The binder covered a largely helical surface of an Hpt domain-containing protein from Desulfobulbaceae, where a patch of aromatic and aliphatic side chains was bordered by basic and polar ones. All structures and binding outcomes described here were computed, not measured.

Target sequence: MTDVEYKRSIRDHLLRAYMLSDEKIAIFLPRFLTTLKTHLDNLQQPLQTENLEELSKAAHTLKGALLNLGLKELADIAYHIELQSRAGDETTDYSALFERLCREINSFAGADTKQETDKLSQ

Starting minibinder, 76 residues: MDDREELNRDDFPDPDSFENALRMLREVADELERELREAEAEGASDEEIEEIRENIEFLRELIRRLRRALRRFLRQ

Predicted structure:
């Protein structure tokens, strides 16, 4: 799904769920996306420390943020992380699931560094 | 049409969905309150200050609406 398709889907949802006018969507959507990114980033520490309890809590919060923006398919990925980590499943590739979420979310929410190859040219 | 003041249950199927929405709205409102204080300190135009205040009040009303809807949900 392209960033244009994601943003349109989010805008339709915000109108429906919160009755936001186009003007209010333009004002608040960037801020909602920043909040979404914060919740996504909160998965990093539990992943690095292999703390499945904290990972489940962070994934639960991320799932909720995704649902608030109408992003059901992405929320399903966060839900999978939540369920597997809450069960203590050590065979799930949590890093791969997290990387999928990052790729999709960064495509519409925080692509100021879409060229992560720029890190190579620092 | 007037039912649009009531939140769509498909979008808020459980108490966690309300709590997560409230968290997001409060986070944005807090950010805007900080921006308002900064704009006042920097001497921003009255128009800019009024716009920030209107956006804060809009979010506060949305938060109040969401809290009322959560209370109704919990009574069902």
């Amino acid at each position: 799904m392209t960033d244009v398709e994601y943003k349109r889907s989010i805008r339709d949802h915000l109108l429906r769920a919160y009755m936001l006018s186009d003007e209010k969507i333009a004002i608040f959507l960037p801020r909602f996306l920043t909040t979404l990114k914060t919740h996504l980033d909160n998965l990093q520490q539990p992943l690095q420390t292999e703390n499945l309890e904290e990972l489940s809590k962070a994934a639960h919060t991320l799932k909720g943020a995704l649902l608030n923006l109408g992003l059901k398919e992405l929320a399903d990925i966060a839900y999978h992380i939540e369920l597997q980590s809450r069960a203590g499943d050590e065979t799930t590739d949590y890093s791969a699931l997290f990387e999928r979420l990052c790729r999709e979310i960064n495509s519409f929410a925080g692509a100021d560094t879409k060229q992560e190859t720029d890190k190579l040219s620092q | 049409m007037d039912d649009r003041e009531e939140l769509n249950r498909d979008d808020f199927p459980d108490p966690d969905s309300f709590e997560n929405a409230l968290r997001m709205l409060r986070e944005v409102a807090d950010e805007l309150e900080r921006e308002l204080r900064e704009a006042e300190a920097e001497g921003a135009s009255d128009e800019e200050i009024e716009e920030i205040r209107e956006n804060i009040e809009f979010l506060r009303e949305l938060i109040r609406r969401l809290r009322r809807a959560l209370r109704r949900f919990l009574r069902q």

In the starting model, the binder's N-terminal loop lay against target H13, A17, Y18 and M19. Its first helix crossed target Y18, F32, G64 and A65, made a backbone hydrogen bond to N68 and formed salt bridges with R31. Its second helix covered target L20, K24 and F28. Mutations were made in the binder, and each design was compared with its parent, the best design up to that point.

Design 1 combined R23T/M24Y in the first helix, where R23 had grazed target T61 and M24 had rested on target F32 and A65. The pair was predicted to impair binding and was discarded. T23 made no stable contact. Y24 hydrogen-bonded to the backbone of target F32 and additionally reached T35, H39 and N68, but binder N20 lost its backbone hydrogen bond to target N68. The larger ring may have disturbed its neighbours, although its effect was not separated from that of R23T.

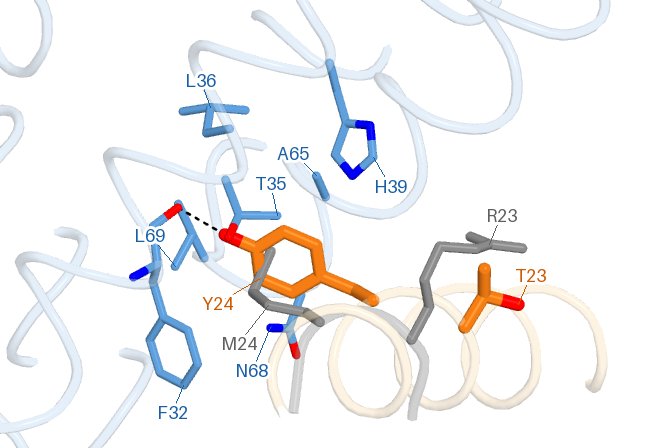
R23T/M24Y near target F32, T35, H39, A65 and N68, with old side chains in gray, new ones in orange and target residues in blue. Throughout, dashed lines are the polar contacts of just the one model drawn; some don't hold up in repeat predictions, and the text doesn't count them.

Design 2 carried R23E alone, reversing the charge of the arginine beside target T61. It underperformed in silico, so R23 was retained. The glutamate found no lasting partner on the target. The arginine's charge or reach may have mattered, but its faint contact offered little explanation.

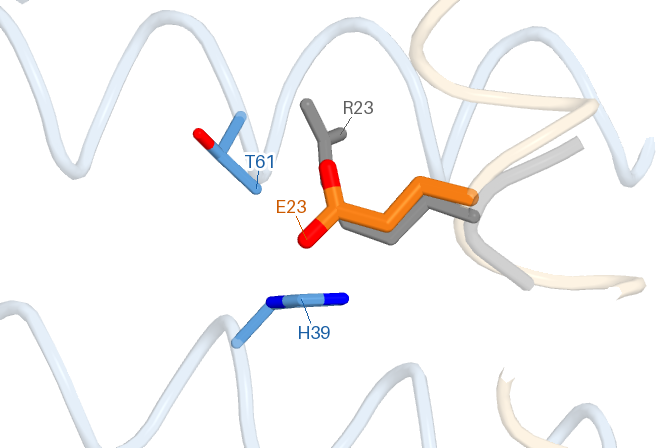
R23E with target H39 and T61.

Design 3 introduced V28Q at a first-helix valine that had leaned on target R31 and F32. The mutation was predicted to improve binding, and this design became the parent. Q28 kept both contacts and added hydrogen bonds to target R31 and T35. Elsewhere, binder D11 gained a hydrogen bond to target H13, and binder L32 reached target F28. Glutamine probably suited this border of the aromatic patch because its methylene groups preserved packing while its amide engaged polar neighbours.

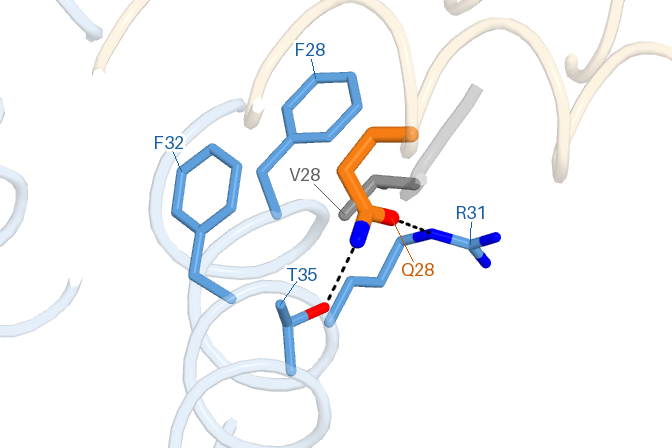
V28Q with target F28, R31, F32 and T35.

In design 4, F12R replaced the loop phenylalanine that had lain against target Y18. It was predicted to weaken binding severely and was dropped. R12 held no steady contact, and the adjacent binder D11 lost its interactions with target H13 and its salt bridge with R16. This suggested that the aromatic ring anchored the surrounding loop in a way that a flexible, charged side chain could not.

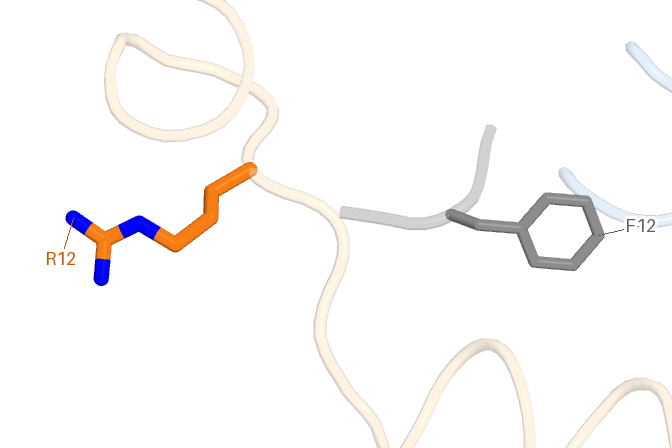
F12R, with the old binder laid onto the new pose and no target residue close enough to be drawn.

Design 5 placed L66Y in the second helix, where the leucine had only brushed target Y18. It underperformed the parent by a wide margin in silico and was set aside. Y66 packed against target Y18 and hydrogen-bonded to N68, but the binder shifted, separating its F12 from target Y18 and its D11 from target H13. Making room for the tyrosine apparently cost more in the loop than the new contacts returned.

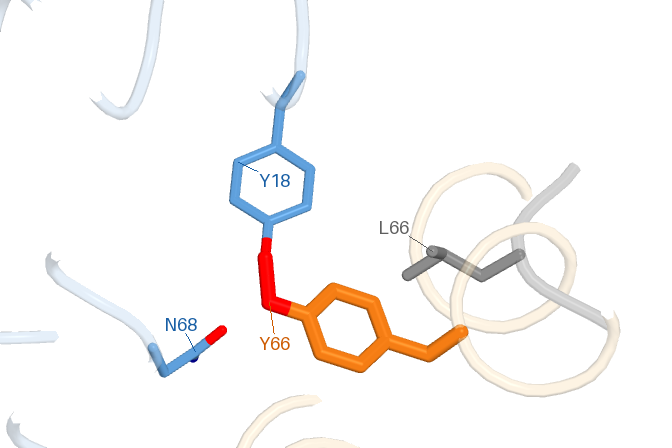
L66Y with target Y18 and N68.

Design 6 tested L32Y at a first-helix leucine seated against target F28 and R31. The substitution was predicted to be very harmful, and the leucine stayed. Y32 touched the same residues, so the contacts did not explain the loss. A rigid ring with a polar tip may have fitted this site less comfortably.

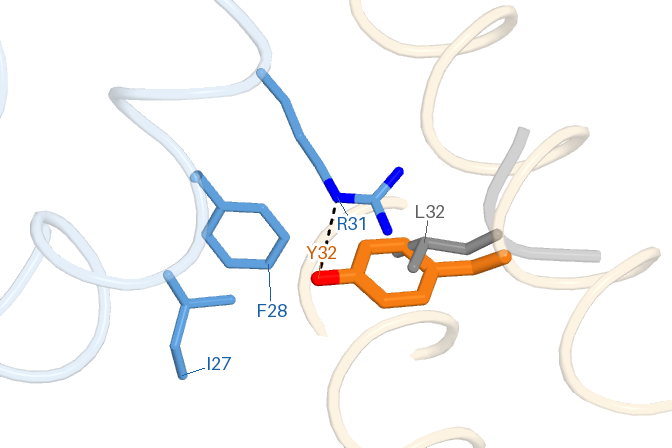
L32Y with target I27, F28 and R31.

Design 7 altered the loop with R4G/D11F. R4 had skimmed target M19, while D11 had contacted target H13 and A17, with a hydrogen bond to H13 and a salt bridge to R16. Predicted binding was essentially unchanged, and the parent was kept. G4 made no stable contact, F11 lay across target H13, R16 and A17, and binder M24 gained contact with target Y18. The salt bridge from binder E31 to target R31 disappeared, as did a hydrogen bond from binder N55 to target K24. New packing may have offset the lost polar interactions.

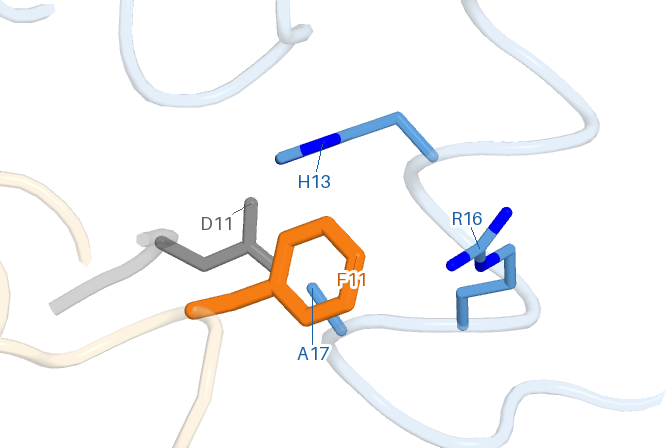
D11F with target H13, R16 and A17.

Design 8 made the conservative exchange L62I in the second helix, at a residue only marginally in contact with target Y18 and L20. It was predicted to be harmless but offered no advantage and was not adopted. I62 remained just as peripheral, although binder F12 gained contact with target A17. Side-chain branching probably mattered little at such a loose contact.

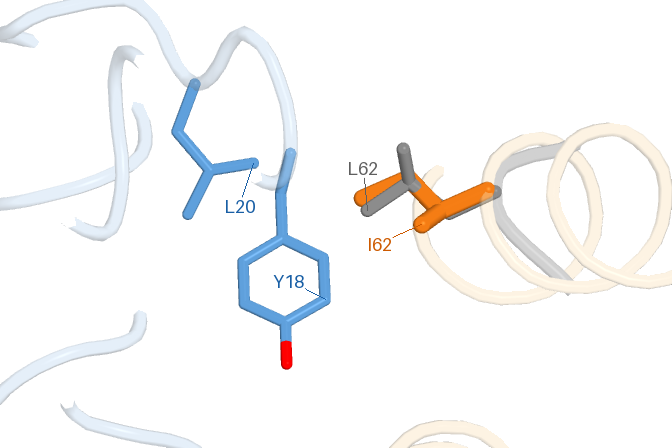
L62I with target Y18 and L20.

Design 9, D11F/Q28T, replaced both the aspartate bonded to target H13 and R16 and the glutamine bonded to target R31 and T35. It performed about as well in silico as the parent, which remained in place. F11 again covered target H13, R16 and A17. T28 touched target R31 and F32 without the glutamine's hydrogen bonds. Binder M24 gained contact with target Y18, while binder L32 lost target F28. A gain at one mutated site could have masked a loss at the other.

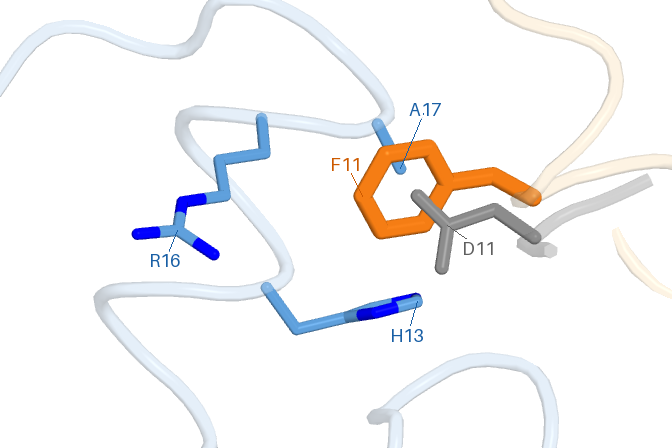
D11F beside target H13, R16 and A17.

In design 10, A21S added a hydroxyl to a first-helix alanine that had sat against target Y18 and made a backbone hydrogen bond to N68. The change was predicted to weaken binding and was not carried forward. S21 hydrogen-bonded to both target residues, and binder E27 gained a hydrogen bond to target H39. These bonds may not have repaid the cost of stripping water from a hydroxyl in a snug site.

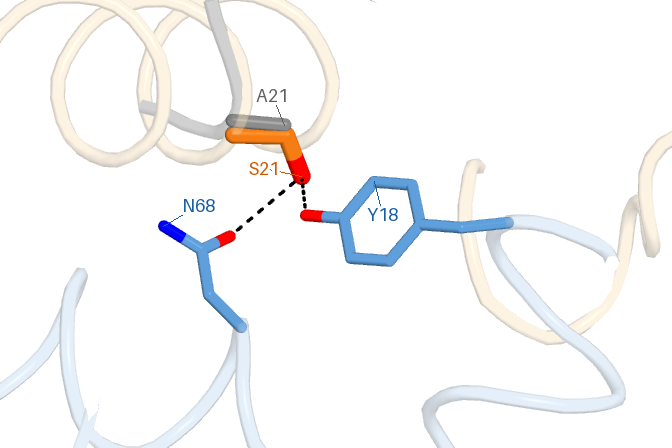
A21S with target Y18 and N68.

Design 11 carried L25I/E31Q in the first helix, where L25 had contacted target F32 and E31 had formed a salt bridge with target R31. The pair was predicted to be neutral, and neither mutation was kept. I25 still met target F32, whereas Q31 only grazed R31. That salt bridge therefore seemed dispensable here, perhaps because binder E35 could also pair with the arginine.

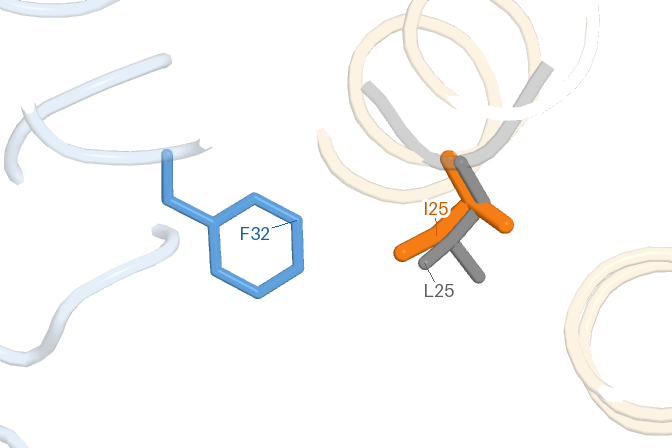
L25I with target F32.

Design 12 combined D11F/E27N. D11 had engaged target H13, R16 and A17, and E27 in the first helix had lightly touched target T35. This design outperformed the parent in silico and replaced it. F11 spread over the same stretch as the aspartate, while N27 had no persistent contact. Because both earlier designs containing D11F had been neutral, the gain could have come from E27N, from ring packing previously offset by other mutations, or from both.

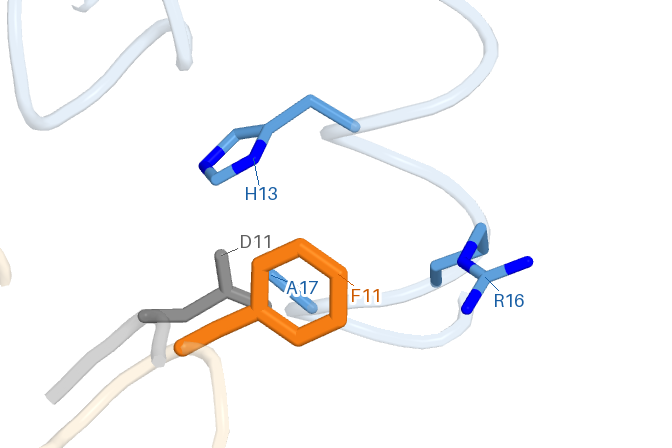
D11F alongside target H13, R16 and A17.

Design 13 introduced L7I/L25F. In the parent, L7 in the loop had made only glancing contact with target A17, as had L25 with target F32. Together the mutations were predicted to strengthen binding, and both were carried forward. I7 remained peripheral, but F25 packed against target Y18 as well as F32. A ring bridging these aromatic residues was the more plausible source of the gain, although neither mutation was tested alone.

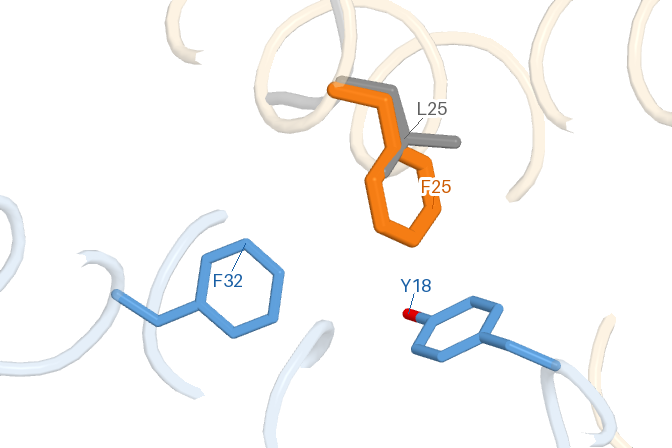
L25F with target Y18 and F32.

Design 14 enlarged that ring between target Y18 and F32 through F25W. The mutation was predicted to be harmful, so phenylalanine was retained. W25 additionally reached target L20 and F28, binder N8 gained a backbone hydrogen bond with target A17, and binder L66 met target Y18. However, binder Q28 lost its hydrogen bond to target T35, and binder N55 came off target F28. The indole may have been too bulky to fit without displacing useful neighbours.

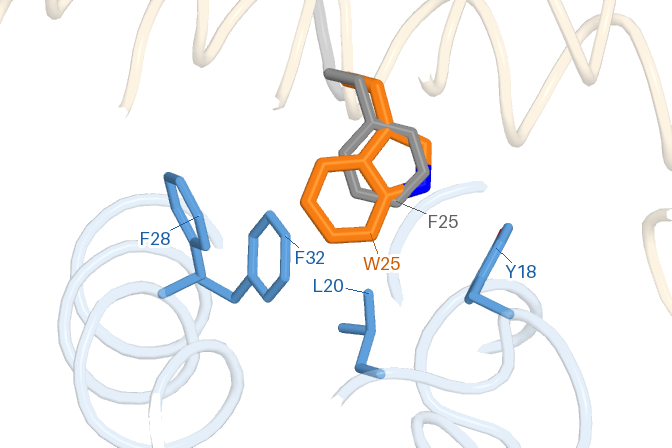
F25W with target Y18, L20, F28 and F32.

In design 15, F12V/E31Q changed the loop residue resting on target Y18 and a glutamate paired with target R31. The combination was predicted to impair binding greatly and was rejected. Neither new side chain kept a stable contact, and binder Q28 lost its hydrogen bond to target R31. Since E31Q had been tolerated in design 11 and F12R had fared very poorly, loss of the phenylalanine was the likelier cause, with valine presumably too short to reach target Y18.

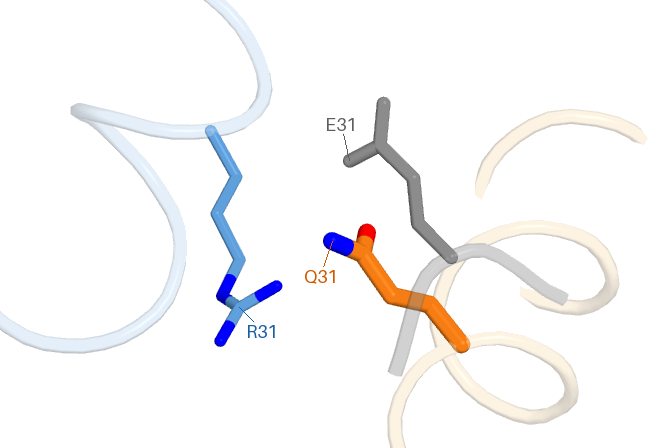
E31Q with target R31.

Design 16 used E6D to shorten a loop glutamate at the fringe of target M19. Predicted binding stayed about the same, and the parent was retained. D6 kept both the charge and the faint contact, consistent with a position that contributed little to the interface.

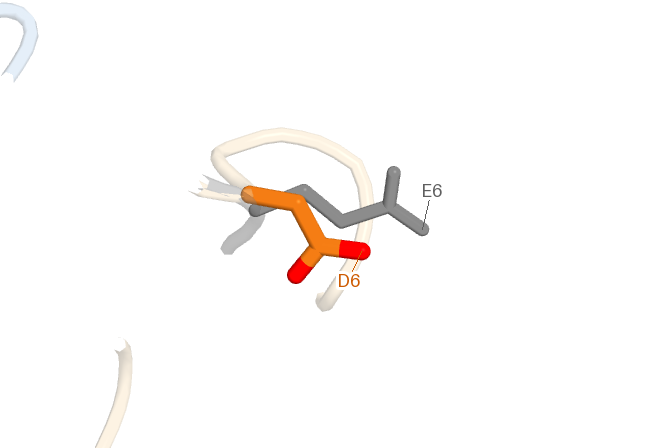
E6D, with no target residue close enough to be drawn.

The best design overall was design 13, which carried L7I/D11F/L25F/E27N/V28Q. It far outperformed the starting binder in silico, and its interface was predicted with confidence.

Final sequence: MDDREEINRDFFPDPDSFENALRMFRNQADELERELREAEAEGASDEEIEEIRENIEFLRELIRRLRRALRRFLRQ

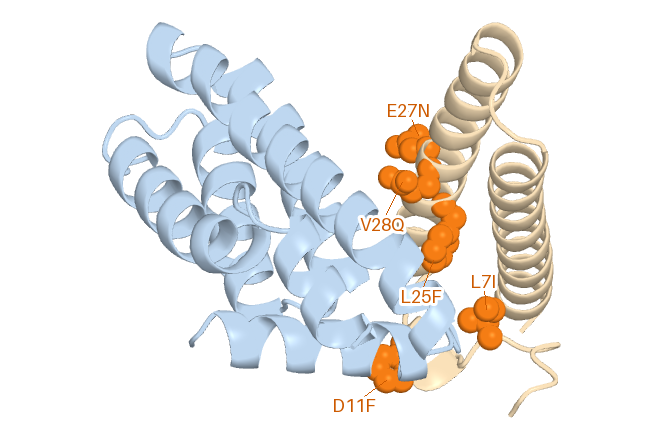
The final complex, with the target in pale blue, the binder in pale orange and side chains that differ from the start as orange spheres.

Taken together, the predictions favored closely fitted hydrophobic cover over target Y18, F28 and F32, with polar partners at its edge. On the binder, this meant phenylalanine at position 12 and a small alanine at 21 against target Y18, with methionine at 24 and phenylalanine at 25 spanning target Y18 and F32. Binder L32 covered target F28, together with the unvaried N55, F58 and L59. Glutamine was favored at binder position 28, where it hydrogen-bonded to target R31 and T35 near the salt bridges made by binder E31 and E35. Phenylalanine at position 11 fitted over target H13, R16 and A17, though it was favored only in combination with E27N.

The predictions disfavored replacing binder F12, reversing the charge at 23, adding a hydroxyl at 21, and introducing larger rings such as tryptophan at 25 or tyrosine at 32 or 66, and possibly at 24. Extra contacts were a poor guide on their own, since several designs that gained them lost established interactions elsewhere and were predicted to bind less well.